Mutating a nanobody against an Aggregatibacter chaperone

The target is a molecular chaperone from Aggregatibacter. Its site is a surface of strands and adjoining loops, where histidines and acidic residues lie beside hydrophobic side chains.

Target sequence: MQRICKTLFFMTALLPFGVMAKVSVTNPTIIATQQAGEPSAIFMELHNSDNQAVNLAMVQSSQPANLVLHGTQNGKMITTTGIEIPAKGNVQLKPGGLHIMVFDSAKVLRAGERFPLTLMFDNGEKVAVDAAIVGH

Starting nanobody sequence: QVQLVESGGGLVQAGGSLRLSCAASGSISSIDVMGWYRQAPGKERELVAAIDSASGKTYYADSVKGRFTISRDNAKNTVYLQMNSLKPEDTAVYYCAAYLFGSIAIYWGQGTQVTVSS

A model of the two together, with the target as the first chain:
């Protein structure tokens, strides 16, 4: 009976701790439309679990549309080249503030369906989410 | 509150051109998108063209691509629709629209008639 084999069997600690994205998304939503091409907006909350600030640099979708980061400057809507999420911090994309503009959508955005998104961060991470299409 | 005032509609022969204008006033700094809709008799209102206020990116309905051009004069807070090579099927009431996603609101102009005769 080989008792030594039981004591030398290491449980693998090979689970990579860096597999999870450092930015998480809650409540991703997009406003429903009545016609293809109608403009819409995406709202969400972004949470950065990292010790370094990270910048949301680009947003894409597999569903054809133009996606543009909108912010405010001096009370005016502007494009922005990125949205910084502070280290261990949160940023809200919400009505009256930061949001993702959806423009030239190929399809009608129907309430109750999902809109696929990929968020691209300047640390090289990508976060895929499905935004809930909601009526307004 | 946003107010939209349209001008430039009228009667034109097929193949002709018109330029529509829409001047925005009020709480205009929060406008995300301005655009033009049209409604022909007996038809649903359709989006014709739109422009993102910040980036200047544009959208056109397939029926008007290559013939219509939307543009914006930021200093005047005015959006234009240049309509070239007009066809009888372009006959409609044209409405200016402004999208304010910051307040989840859409504002409409009064409409201006465009009539294209053959």
């Amino acid at each position: 009976m080989q008792r030594i084999c039981k004591t030398l069997f290491f449980m693998t600690a090979l689970l990579p701790f860096g597999v999870m994205a450092k930015v998480s998304v809650t409540n991703p939503t997009i406003i429903a439309t009545q016609q293809a091409g109608e403009p819409s907006a995406i709202f969400m909350e972004l949470h950065n679990s990292d010790n370094q600030a990270v910048n949301l640099a680009m947003v894409q979708s597999s569903q054809p549309a133009n996606l543009v980061l909108h912010g405010t400057q001096n009370g005016k809507m502007i494009t922005t080249t990125g949205i910084e999420i502070p280290a261990k911090g949160n940023v809200q994309l919400k009505p009256g503030g930061l949001h993702i503009m959806v423009f030239d959508s190929a399809k009608v955005l129907r309430a109750g369906e999902r809109f696929p998104l990929t968020l691209m961060f300047d640390n090289g991470e990508k976060v895929a989410v499905d935004a809930a299409i909601v009526g307004h | 509150q946003v107010q939209l005032v349209e001008s430039g509609g009228g009667l034109v022969q097929a193949g002709g051109s018109l330029r529509l204008s829409c001047a925005a006033s009020g709480s205009i700094s929060s406008i995300d998108v301005m655009g033009w809709y049209r409604q022909a008799p007996g038809k649903e209102r359709e989006l014709v063209a739109a422009i993102d206020s910040a980036s200047g990116k544009t959208y056109y309905a397939d029926s008007v691509k290559g013939r219509f051009t939307i543009s914006r004069d930021n200093a005047k807070n005015t959006v234009y629709l240049q309509m070239n090579s007009l066809k009888p099927e372009d006959t409609a009431v044209y409405y200016c629209a402004a999208y304010l996603f910051g307040s989840i609101a859409i504002y409409w102009g009064q409409g201006t008639q465009v009539t294209v005769s053959s």

Residues are numbered sequentially along each chain, not by an antibody scheme. All structures and effects on binding here come from computation, not from experiment.

1. What happens when D32A in CDR1 is paired with Y59N in CDR2? The binder's D32 hydrogen-bonds to target H70 and H99 and touches M77, while Y59 lies against target G37, F103 and D104. Predicted binding is greatly reduced, and the starting design stays. A32 keeps only the M77 contact, whereas N59 still reaches F103 and D104 and bonds to the G37 backbone. Binder S29 also loses its hydrogen bonds to target G75 and M77. Losing the histidine bonds is a plausible cause, but this trial cannot separate the two mutations.

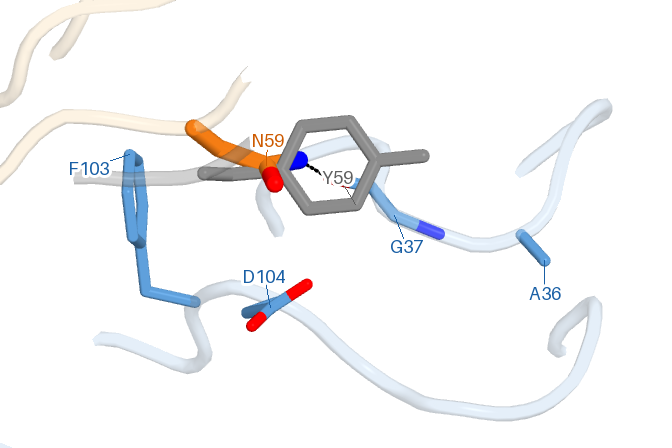
Y59N, with the old side chain in gray, the new one in orange, and target A36, G37, F103 and D104 in blue. Here and below, any dashes link polar atoms that lie close in one sampled model; a bond that most other predictions lack is treated as absent in the text.

2. How does Y59P fare alone, replacing the tyrosine that rests on target G37, F103 and D104? It is computed to be unfavorable and is dropped. Proline only grazes F103 and D104, and CDR1 loses some contact with target H70, M77 and M101. The small proline ring probably cannot cover the surface that an aromatic ring does, and it may also strain the backbone.

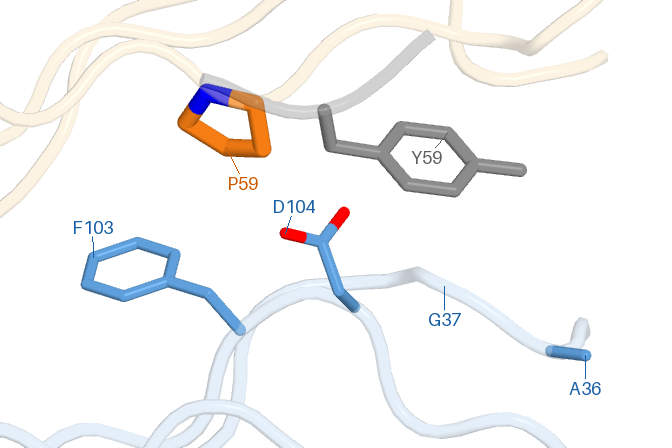
Y59P beside target A36, G37, F103 and D104.

3. What do Y99W and G102A do together in CDR3? The binder's Y99 hydrogen-bonds to target E38 and touches P39, and G102 shares a backbone hydrogen bond with target G96. Predicted binding is improved, making this the best design so far. W99 keeps the P39 contact without the bond to E38, A102 merely brushes target P95 and G96, and binder D32 sits less closely against target H70. The contacts do not explain the gain. A broader ring may suit the proline surface, but neither mutation can be credited alone.

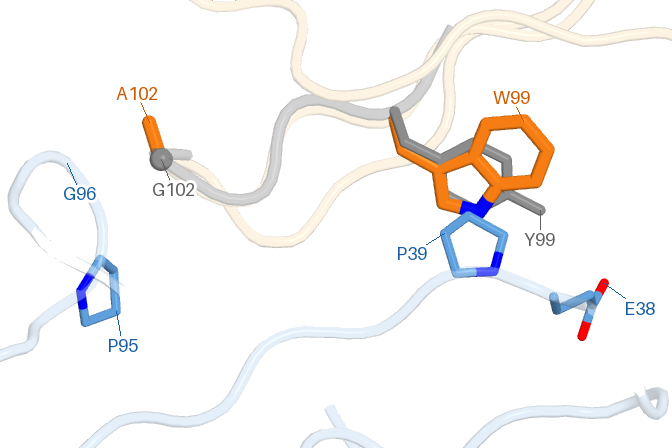
Y99W and G102A with target E38, P39, P95 and G96.

4. What follows from combining I51M in CDR2 with W99N in CDR3? The binder's I51 hardly reaches target F103, while W99 rests on target P39. The pair is expected to reduce affinity sharply and is not kept. The variant cannot be placed reliably on the target, so its contacts are unknown. A small polar amide is probably a poor substitute for an aromatic ring beside proline, although I51M may contribute.

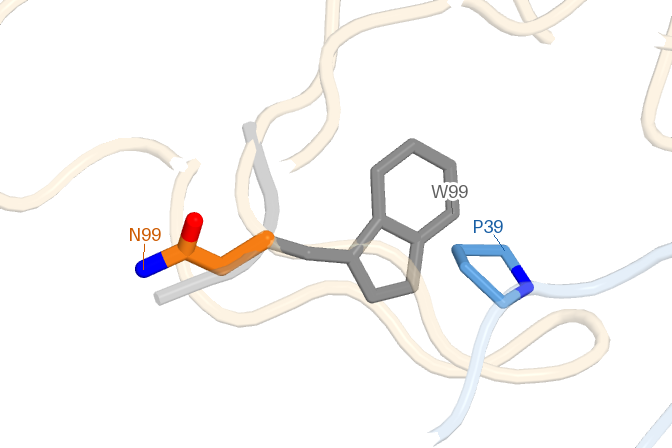
W99N near target P39, with the variant laid onto the earlier design's pose.

5. What is the effect of F101M, at a CDR3 phenylalanine that touches target P39, S40, A41 and M101? Predicted binding is reduced, so phenylalanine stays. The new methionine holds only A41, while binder D32 picks up contact with target M101. In this version of the binder, the flexible chain seems to fill the patch less well than the ring.

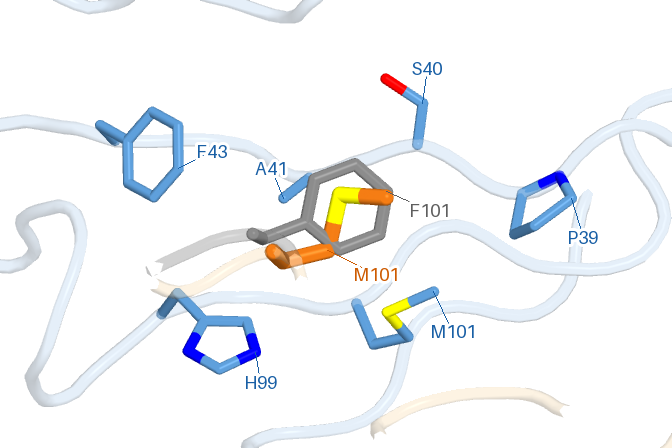
F101M among target P39, S40, A41, F43, H99 and M101.

6. And what of F101E, which replaces the same ring against target P39, S40, A41 and M101? This mutation is computed to be strongly unfavorable and is discarded. The glutamate gives up those contacts and only skims target P95 and G96. A likely reason is that a carboxylate is costly to strip of water, and this largely nonpolar patch offers little in return.

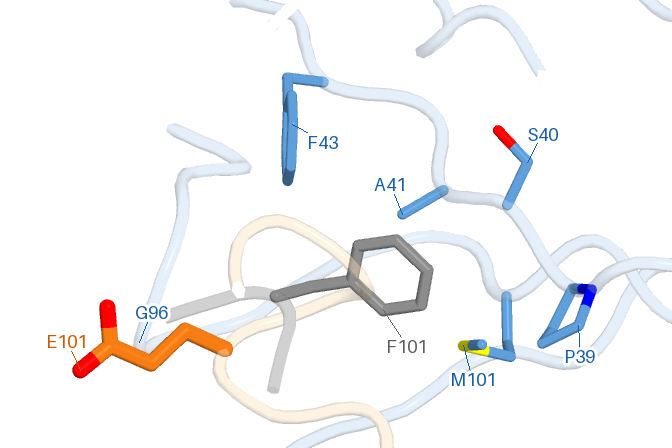
F101E with target P39, S40, A41, F43, G96 and M101.

7. How does the design respond to S29T in CDR1 plus D52E in CDR2? The binder's S29 hydrogen-bonds to the backbone of target G75, and D52 bonds to target H70 and touches F103. Predicted binding falls steeply, and neither mutation is carried forward. T29 keeps its bond and adds a backbone bond to target M77, and E52 still engages H70 and F103, but binder A54 loses contact with H70. So much is preserved that the contacts do not readily explain the drop. The longer glutamate may crowd H70, though its effect is not isolated.

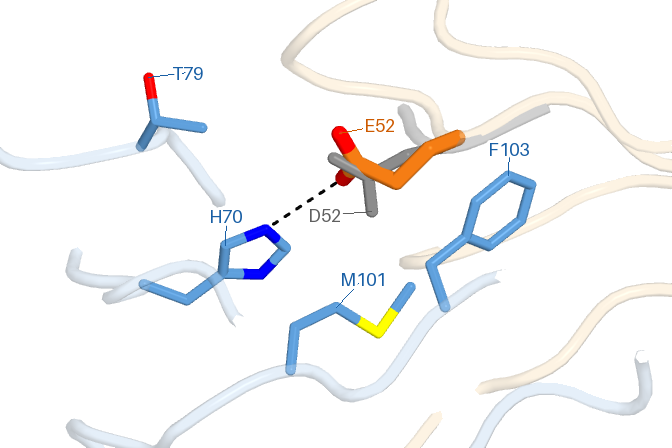
D52E beside target H70, T79, M101 and F103.

8. What comes of A50Q and T58I, both in CDR2? The binder's A50 sits against target F103, and T58 makes only glancing contact with target F103 and D104. Together they are expected to reduce affinity greatly, so both are dropped. Q50 bonds to the backbone of target G37 and touches P39 instead of F103, while I58 has no lasting contact. Binder Y59 loses target F103 and D104, and binder V33 loses target M101. The larger glutamine may disturb the fit around F103, but T58I could share the blame.

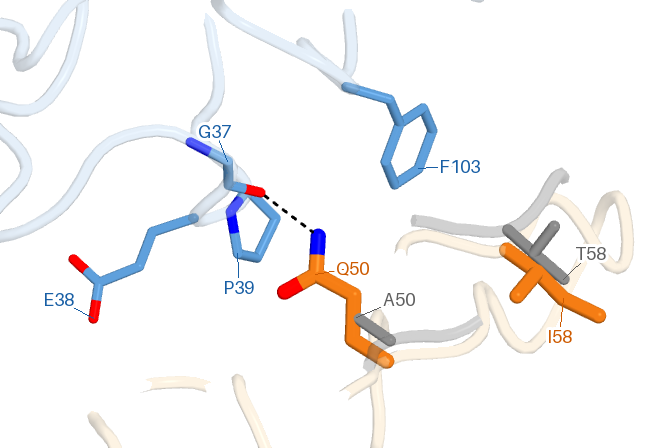
A50Q and T58I with target G37, E38, P39 and F103.

9. What does D52F do in place of the aspartate that bonds to target H70 and touches F103? Predicted binding is greatly reduced, and aspartate is retained. No dependable bound arrangement emerges, so new contacts cannot be assigned. Phenylalanine cannot make the aspartate's hydrogen bond and is probably too bulky here, a reading also consistent with the trial containing D52E.

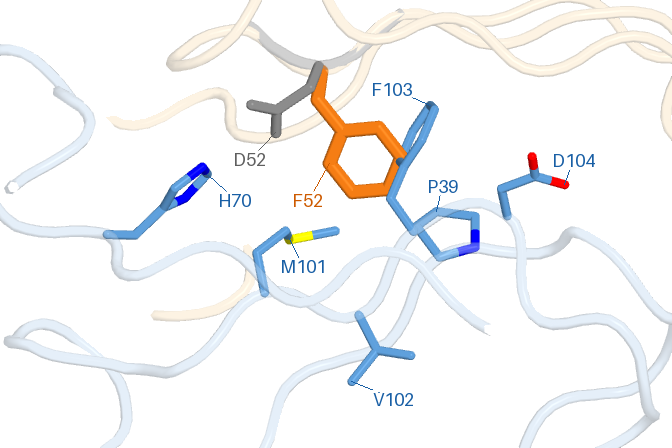
D52F laid onto the earlier design's pose, near target P39, H70, M101, F103 and D104.

10. What happens with S29Q and Y59F? The binder's S29 bonds to the backbone of target G75, and Y59 covers target G37, F103 and D104. Predicted binding is essentially unchanged, and the best design so far stands. Q29 trades the G75 bond for a backbone bond to target M77, and F59 touches the same residues as tyrosine. This suggests that the ring matters more than the hydroxyl at position 59, although the two mutations could offset each other.

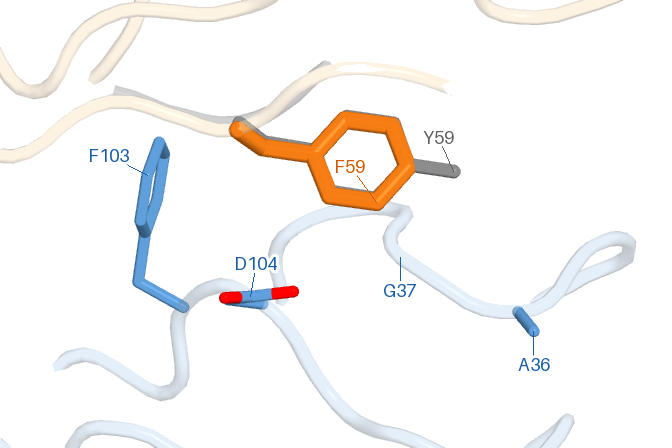
Y59F beside target A36, G37, F103 and D104.

11. How does A54L fare, at a CDR2 alanine lying against target H70, I78 and T79? It is computed to be about neutral and is not adopted. Leucine keeps I78 and T79 and exchanges H70 for target M77. There appears to be room for a larger side chain, but shifting the contact along the strand brings no clear benefit.

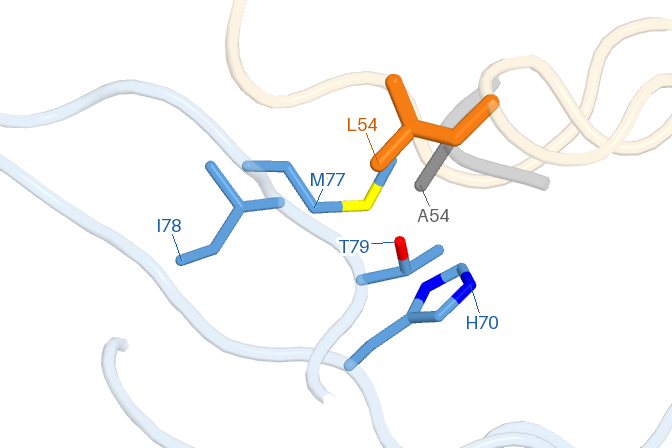
A54L with target H70, M77, I78 and T79.

12. What about I106R, at a CDR3 position with no consistent contact with the target? Expected affinity stays about the same, and isoleucine remains. The arginine does form a salt bridge with target E38. The attraction may be cancelled by the cost of taking both charges partly out of water and fixing a long side chain in place.

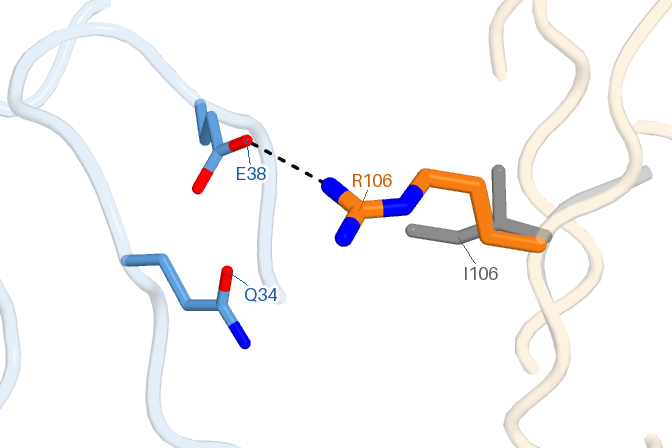
I106R near target Q34 and E38.

13. What is the result of V33A, where the CDR1 valine touches target P39, M101 and F103? The mutation is expected to enhance affinity and joins the best design so far. Alanine keeps only P39, and binder K57 loses contact with F103, but binder D32 now nestles against target H70 and M101. Removing bulk may let this neighboring aspartate settle closer to the target.

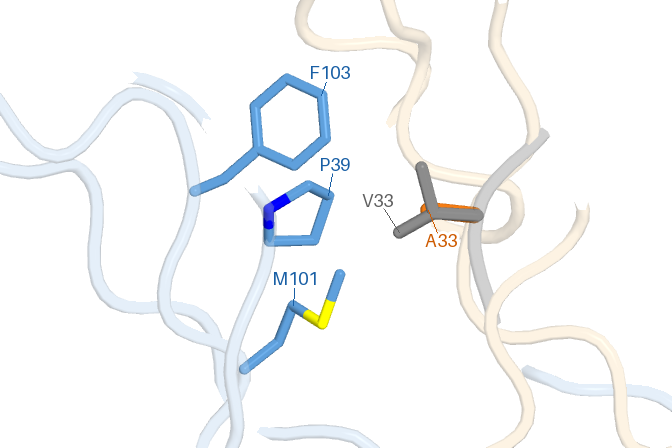
V33A beside target P39, M101 and F103.

14. What does L100V do, at a CDR3 leucine that makes no persistent contact with the target? Predicted binding is improved, and the mutation is carried forward. Valine has no regular partner on the target either, so contacts do not explain the result. One possibility is that its branched side chain helps shape the loop between binder W99 and F101.

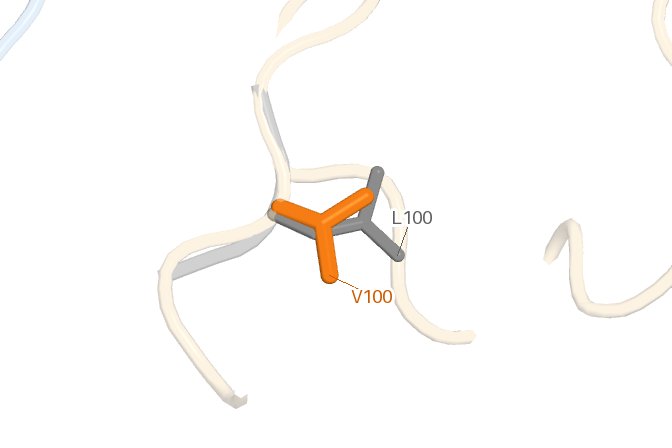
L100V, with no target residue close enough to be drawn.

15. How does F101M behave with V33A and L100V in place, while the phenylalanine still touches target P39, S40, A41 and M101? This time predicted binding is about unchanged, and phenylalanine is kept. Methionine now reaches the same residues as the ring, unlike in trial 5. The intervening mutations may position the loop so that methionine fits, which would make its effect depend on its neighbors.

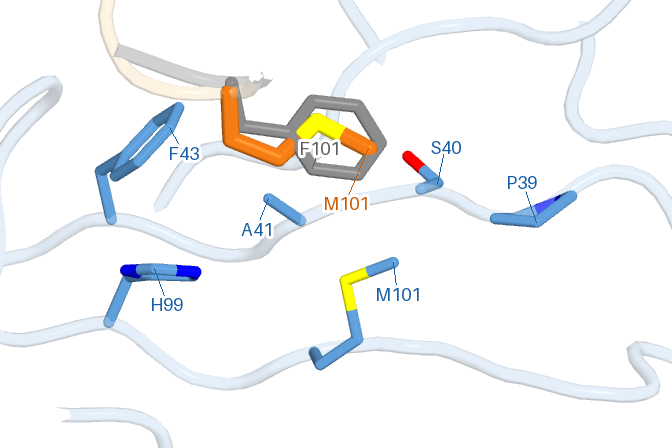
F101M with target P39, S40, A41, F43, H99 and M101.

The best design overall comes from trial 14 and carries V33A, Y99W, L100V and G102A. Its predicted binding is greatly improved over the start, and its interface is modelled with confidence.

Final sequence: QVQLVESGGGLVQAGGSLRLSCAASGSISSIDAMGWYRQAPGKERELVAAIDSASGKTYYADSVKGRFTISRDNAKNTVYLQMNSLKPEDTAVYYCAAWVFASIAIYWGQGTQVTVSS

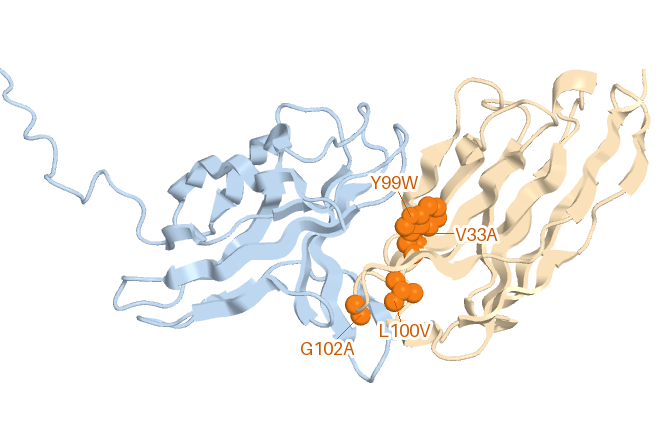
The whole final complex, with the target in pale blue, the binder in pale orange, and side chains that differ from the start as orange spheres.

What, then, does this target want from a binder? The predictions favor aromatic side chains over its nonpolar surface: W99 on target P39, F101 on target P39, S40, A41 and M101, and tyrosine or probably phenylalanine at 59 on target G37, F103 and D104. Methionine can serve at binder position 101, but only in some surroundings. They also favor short aspartates at the histidines, with D32 bonding to target H70 and H99, and D52 to H70. Alanine suits binder position 33 and probably 50, position 54 accepts alanine or leucine, and valine is preferred to leucine at 100. In the modelled complex, framework Y37, R45 and L47 hold the target loop around Q35 and E38, and binder I104 touches target I31 and H136, though no trial tests these positions.

The predictions argue against glutamate at binder position 101, a bulky ring at 52 and proline at 59. Paired mutations suggest, less certainly, that it is also best to avoid removing the aspartate at 32, lengthening the side chain at 50 or 52, or putting a small polar residue at 99. An added salt bridge or hydrogen bond does not by itself improve predicted binding, and the fit of the existing contacts seems to matter more.